The binder covers a patch of a lizard intestinal fatty acid-binding protein where a helix bearing greasy side chains and lysines lies beside a hairpin loop. All structures and binding effects described here are computed, not measured.

The target sequence is: MAFDGTWKVEKSENYEKFMEAMGINLVKRKLGAHDNLKIIIQQDGNKFTIKESSNFRTIEIVFNLKENFDYSLADGTELHGNWDLKGSQLVGTFNRKDNGKELKALREIEGDEMIQTYVYEGVTAKRIFKRG

The starting binder, a 93-residue minibinder, is: DRLERTLRIFYRAVLDIIDEHEELDFNEEEAEELLRRQERMRERLRRLFRERGFEEEEDEEEFSREIESEKREYADDLQELIEEILELRRRRQ

Folding the sequences together gives this model.
Amino acid sequence: MAFDGTWKVEKSENYEKFMEAMGINLVKRKLGAHDNLKIIIQQDGNKFTIKESSNFRTIEIVFNLKENFDYSLADGTELHGNWDLKGSQLVGTFNRKDNGKELKALREIEGDEMIQTYVYEGVTAKRIFKRG
Amino acid sequence: DRLERTLRIFYRAVLDIIDEHEELDFNEEEAEELLRRQERMRERLRRLFRERGFEEEEDEEEFSREIESEKREYADDLQELIEEILELRRRRQ
């Protein structure tokens, strides 16, 4: 499947501003900006298994498209929402449990890159992954 | 891998200090110093693992004792930095 494989973050755009909008303190933002996030994605039909490895943690998440699930960001922010596959893009729609505000995410493949876009409270960030 | 799990434990230590002092609202210089101390500790742990062979250490009690000692020293170092930050802020008042 198009998203299957090992992905390593190569660079980020506006990520510190996004984290600031999310309420993440300056030290944690700097730690996050220097993190070497790796994700391994396996898709089987509607089921995704994603293993995330970073300085903060190693976790495995399993979800089905269009089905809501709970997810904790590395800073502890609790999210509830889902991913859906719309055309060739994964579209994530989540709400924070602490304030109800929406976090949108997009994943799309461009060659050997996966572009992950975050949108929160009008702030857009991108993280660009390379196949690893 | 034992090194990778140990590095995360020490990363958690800096996160815990940050959480304990949420009220400080660290400035750029202070945040950079915390980041430098974290990186120095990671480098020290990598050296210790190479020099002591901790990945293959069969004496789990000795390994745990040495890591707990390093963790305690690191926590003390971070707490001292926090107190230095507080003192500097008082003098700027």

Binder helix 1 reaches both the target's helix (L26 to H34) and its hairpin (S53 to T58), while helix 2 lies mainly against the target's helix.

Round 1 makes L15K and R44Y. L15 rests against target K28 and F56; R44 has no steady contact. What happens to binding?

Prediction: Decline. K15 puts a positive charge beside target K28, and Y44 makes no lasting contact. Repulsion and lost packing are the likely costs.

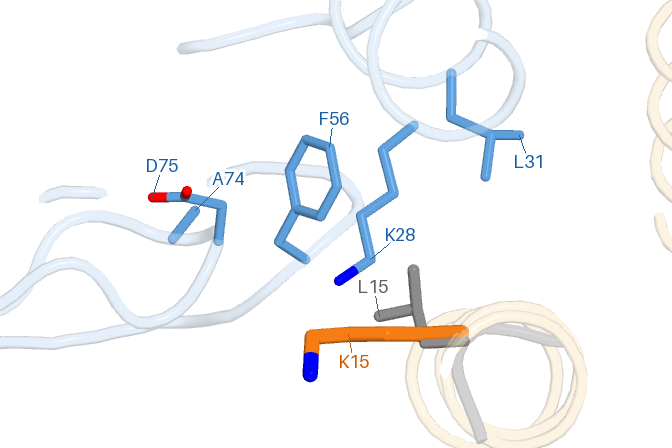
L15K near target K28 and F56, with the old side chain gray, the new one orange and target residues blue. The close-ups each come from a single predicted structure, whose polar contacts are dashed; the text counts only contacts that most of the models share.

Round 2 tries R8L and I18M. R8 hydrogen-bonds to target S53, T58 and the S54 backbone and lies along R57; I18 touches target V27 and K28. Stronger binder, weaker binder, or no change?

Prediction: Weaker binder. L8 meets target F56 and R57 but cannot supply those hydrogen bonds, and M18 keeps only V27. Either loss could matter.

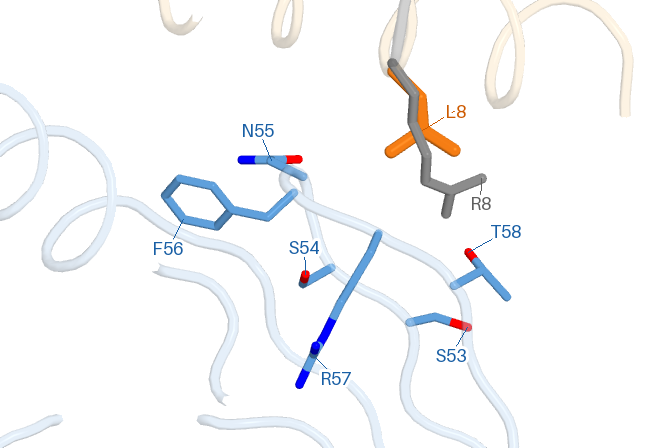
R8L beside target S53 to T58.

Round 3 pairs I18Q with A31G. I18 covers target V27 and K28, and A31, in helix 2, nestles against target L26, V27 and K30. Worth it?

Prediction: No, binding falls sharply. No reliable bound arrangement emerges. Both changes remove nonpolar surface around target V27, and glycine may also loosen the helix.

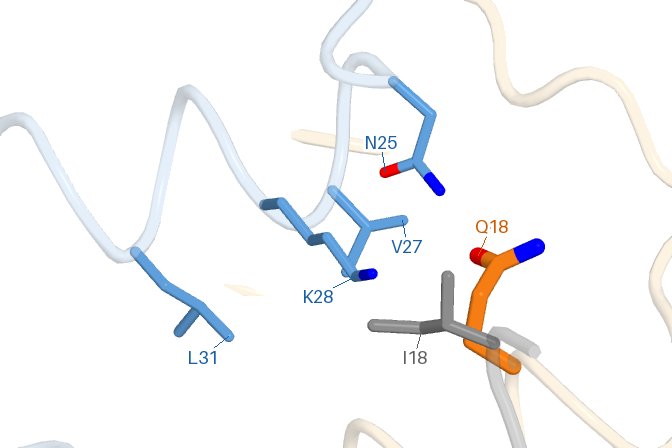
I18Q near target V27 and K28.

Round 4 combines D19S and A31P. D19 forms a salt bridge with target K28, and A31 sits against target L26, V27 and K30. Would this be a step backward?

Prediction: Yes, a long one. The binder's placement becomes uncertain. Serine cannot form the salt bridge, and proline probably distorts helix 2 where it meets the target.

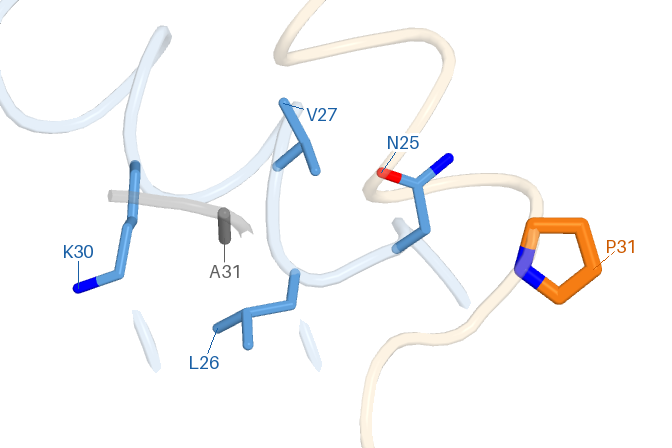
A31P, laid onto the earlier design's pose, near target L26, V27 and K30.

Round 5 tests R8Y and L15E. R8 bonds to the target's hairpin, and L15 touches target K28 and F56. Is this better, worse, or the same as the best design so far?

Prediction: Worse. Y8 lies against target F56 and R57 without hydrogen bonds. E15 touches target K28 but forms no salt bridge and loses F56, so an opposite charge apparently offers little compensation.

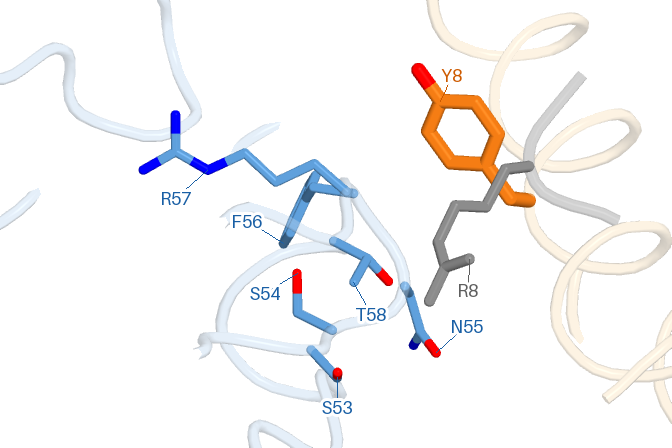
R8Y beside target S53 to T58.

Round 6 changes the same hairpin-bonding arginine and F56-contacting leucine, with R8V and L15R. Which word describes the effect on binding?

Prediction: Decline. V8 merely leans on target F56 and R57. R15 finds the backbone of target A74, but that hydrogen bond seems not to repay the lost bonds and packing.

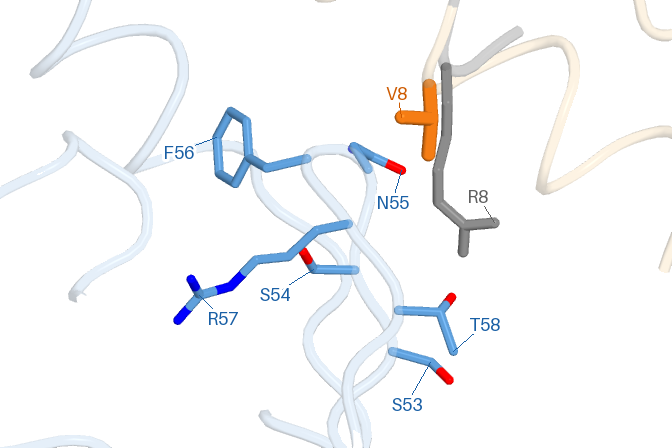
R8V beside target S53 to T58.

Round 7 brings R8D and Y11W. R8 hydrogen-bonds to the hairpin, while Y11 touches target L31, N55 and F56. Does this sort as stronger, weaker, or unchanged?

Prediction: Much weaker. D8 only lies against target R57. W11 keeps target L31 and F56 and bonds to the A74 backbone, but binder L15 loses F56 and binder R12 comes near the like-charged target R57. The larger ring may be displacing helix 1.

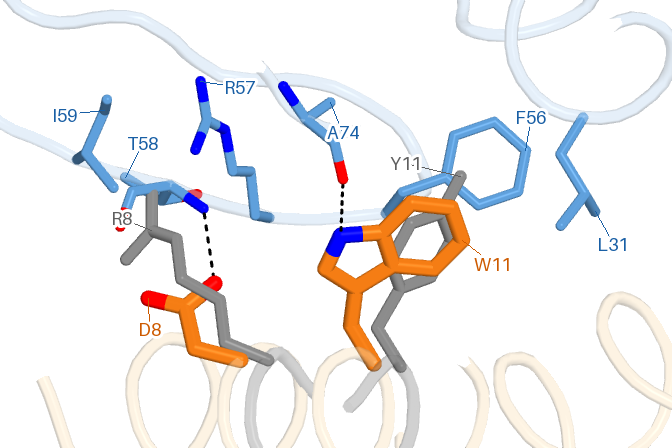
Y11W and R8D near target L31, F56, R57 and A74, with the old binder laid onto the new pose.

Round 8 introduces I18H and A31E, at two residues that both touch target V27. Are they worth making?

Prediction: No, binding drops steeply. H18 trades target K28 for N25, and E31 bonds to the backbone of target L26 and V27. Meanwhile binder F26 loses V27, and binder E28 and E32 lose contacts with target K30. Glutamate may be too large for this snug spot.

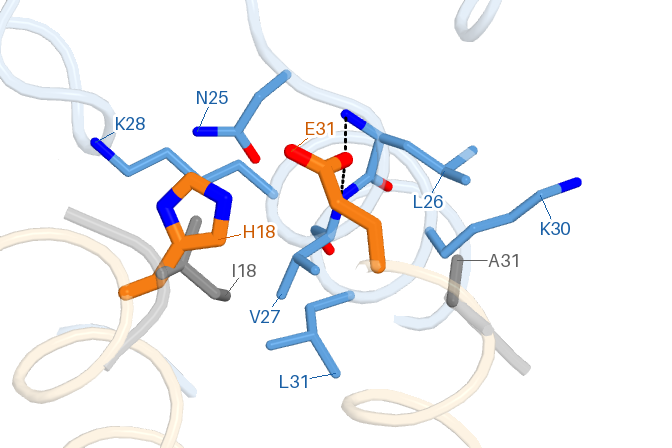
A31E and I18H beside target N25 to K28 and K30.

Round 9 makes E32N and Q38M. E32 forms a salt bridge with target K30; Q38 only grazes target L31. Is this a step backward?

Prediction: Yes, binding worsens. M38 settles against target L31, but N32 offers K30 only a neutral hydrogen bond, and binder R42 loses its bond to target N55. The missing charge pair is a plausible cause.

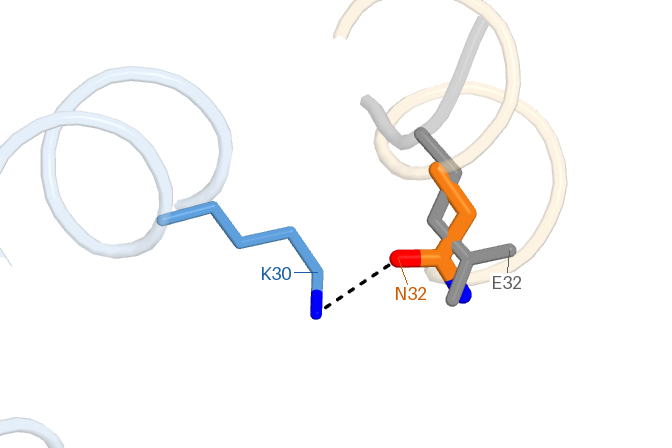
E32N beside target K30.

Round 10 tries E28W and L35K. E28 pairs with target K30, and L35 just brushes target K30, L31 and H34. Better, worse, or the same?

Prediction: About the same. W28 lies on target L26 and K30, and K35 on K30 and L31. Added packing may offset the lost salt bridge. Neither change is kept.

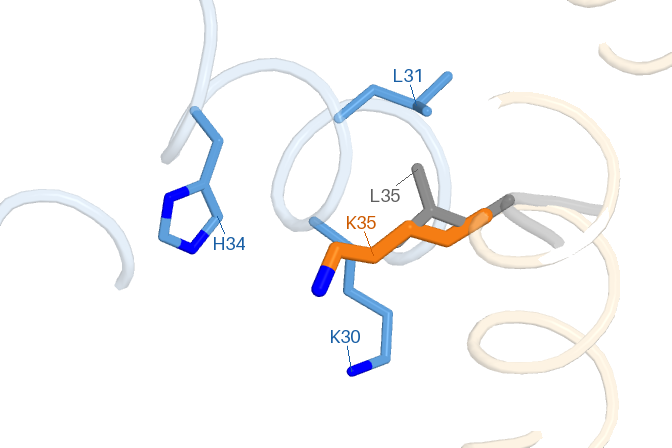
L35K near target K30, L31 and H34.

Round 11 pairs I18F with L35V. I18 contacts target V27 and K28, while L35 has only a light hold on the target's helix. What is the result?

Prediction: Decline. V35 touches target K30 and H34, but F18 misses K28, as methionine and histidine did. Isoleucine's shape may matter beyond its greasiness.

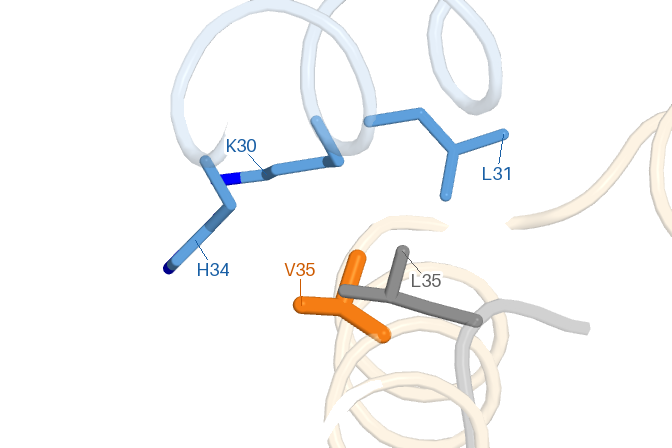
L35V near target K30, L31 and H34.

Round 12 combines Y11E and R42K. Y11 lies against target L31, N55 and F56, and R42 hydrogen-bonds to N55. Stronger, weaker, or no change?

Prediction: Weaker. E11 scarcely reaches target S54 and N55, and K42 has no steady partner. A charge probably suits the nonpolar space by L31 and F56 poorly.

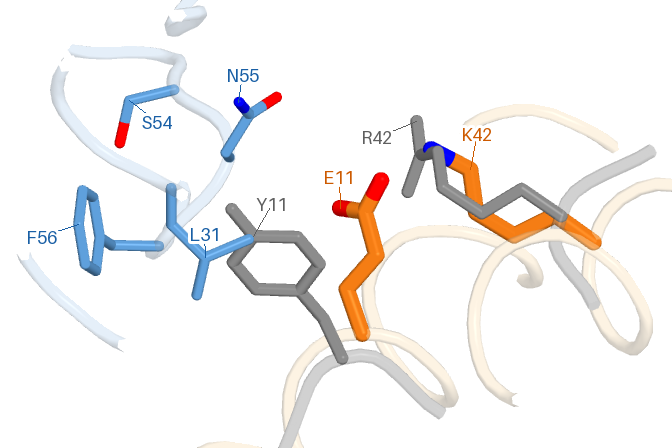
Y11E and R42K near target L31, N55 and F56.

Round 13 tests Y11M and A31E. Y11 spans target L31 and the hairpin; A31 fits against target L26, V27 and K30. Worth doing?

Prediction: No, the loss is large. No dependable bound position is found. A31E also appears in round 8's steep drop, which makes it the likelier cause, though it is never tested alone.

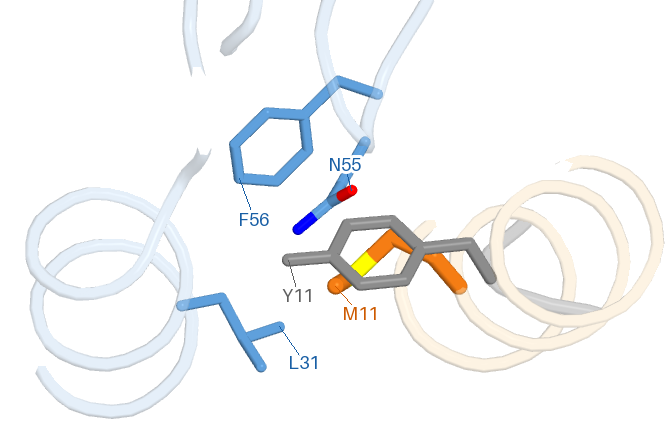
Y11M near target L31, N55 and F56.

Round 14 makes R8Q and Y11A. R8 bonds to target S53, S54 and T58, and Y11 touches target L31, N55 and F56. Would this set the binder back?

Prediction: No, it is a step forward. Q8 hydrogen-bonds to target T58 and the backbone of S54 and R57, and lies against F56 and R57. A11 keeps F56. Glutamine may supply hairpin bonds without a positive charge near R57, while alanine may allow a closer fit. Their shares cannot be separated, and both are carried forward.

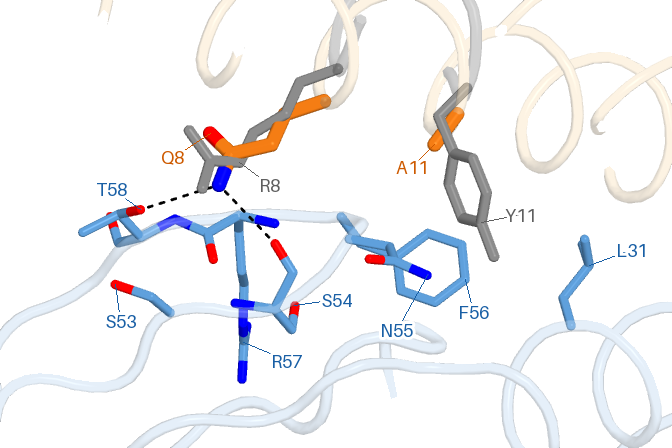
R8Q and Y11A beside target L31 and S53 to T58.

Round 15 adds I9V and L15A. I9 has no steady target contact; L15 bridges target K28 and F56. Is this better, worse, or the same as the new best design so far?

Prediction: Far worse. V9 also stays clear of the target, while A15 hardly reaches K28 and loses F56. With no charge introduced, this suggests that leucine's bulk matters in itself.

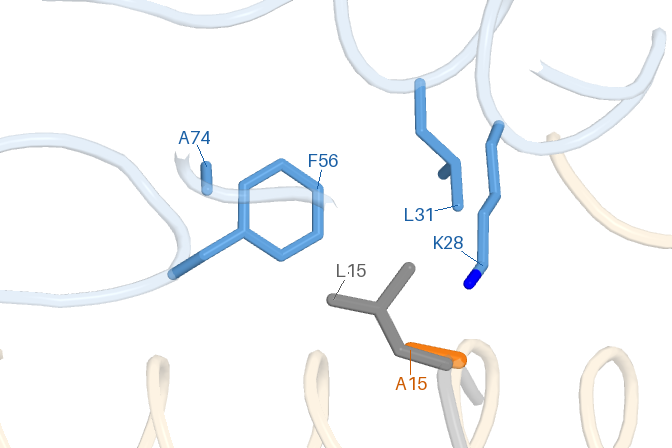
L15A near target K28 and F56.

Round 16 tries V14L and D25G. V14 only skims target L31, and D25, in a binder loop, has no steady contact. How does binding respond?

Prediction: Improvement. The longer L14 reaches target L31, perhaps filling space the tyrosine at position 11 has vacated, and binder L35 gains target K30. G25 has no lasting contact but might ease the turn. Both changes are kept.

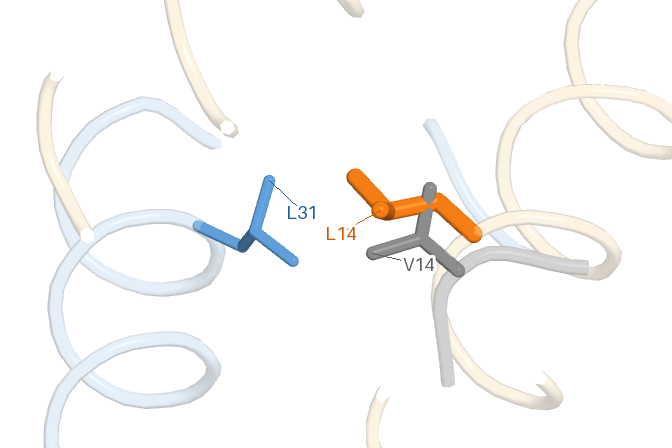
V14L beside target L31.

Round 17 applies L15K and E32D to this updated design. L15 touches target K28 and F56, and E32 pairs with target K30. Which bin: stronger, weaker, or unchanged?

Prediction: Much weaker. The binder takes a different position, with neither K15 nor D32 steadily touching the target. Round 1 suggests the lysine is responsible.

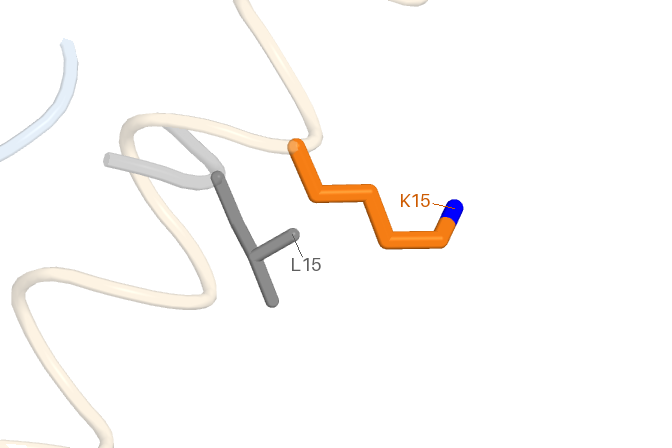
L15K, with the old binder laid onto the new pose and no target residue close enough to draw.

Round 18 combines R12Q and L15K. In the best design so far, both old residues rest on target F56. Is the swap worthwhile?

Prediction: No, binding falls greatly. Q12 touches target H34 instead, and K15 has no stable contact. Giving up both contacts probably loosens helix 1 from the hairpin.

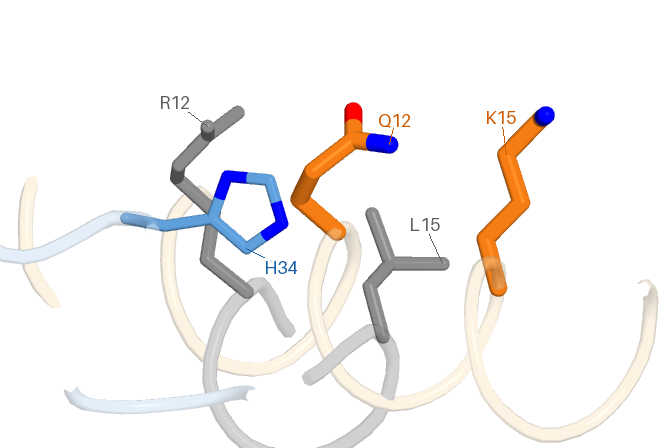
L15K and R12Q with target H34, the old binder laid onto the new pose.

Round 19 pairs E32D with Q38Y. E32 forms its salt bridge with target K30, and Q38 now has no steady contact. A step backward?

Prediction: No, more like standing still. D32 keeps the salt bridge, and Y38 gains target L31 as binder L35 loses it. Aspartate thus seems tolerated, pointing again to L15K in round 17. Neither change is kept.

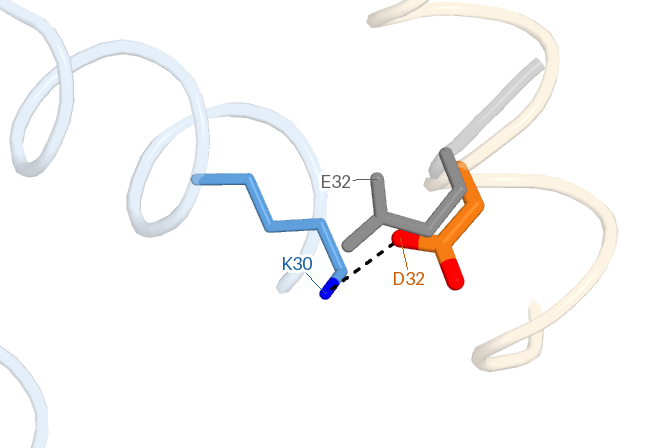
E32D beside target K30.

The best design overall comes from round 16 and carries R8Q, Y11A, V14L and D25G. It is predicted to bind far better than the start, with a confidently modelled interface.

Its sequence is: DRLERTLQIFARALLDIIDEHEELGFNEEEAEELLRRQERMRERLRRLFRERGFEEEEDEEEFSREIESEKREYADDLQELIEEILELRRRRQ

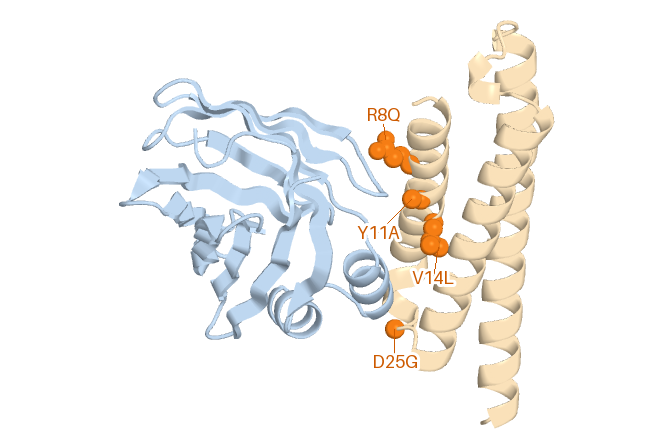
The final complex, target pale blue and binder pale orange, with side chains that differ from the start as orange spheres.

The predictions favor a binder that holds the target's helix and hairpin together. At the hairpin, they favor glutamine at binder position 8 for hydrogen bonds, paired with a small alanine at 11, and R12 resting on target F56. The nonpolar core uses L14 against target L31, L15 between target K28 and F56, and I18 and a small A31 around target V27, supported by binder F26, L34 and L35. Acidic residues at binder positions 19 and 32 meet target K28 and K30, while the one at 28 appears more replaceable.

Since every round changes two residues, the cautions are inferences. The predictions argue against charging or shrinking L15, replacing I18, putting glycine, proline or glutamate at 31, removing the charge at 32, or giving position 8 a side chain that leaves the hairpin without its hydrogen bonds.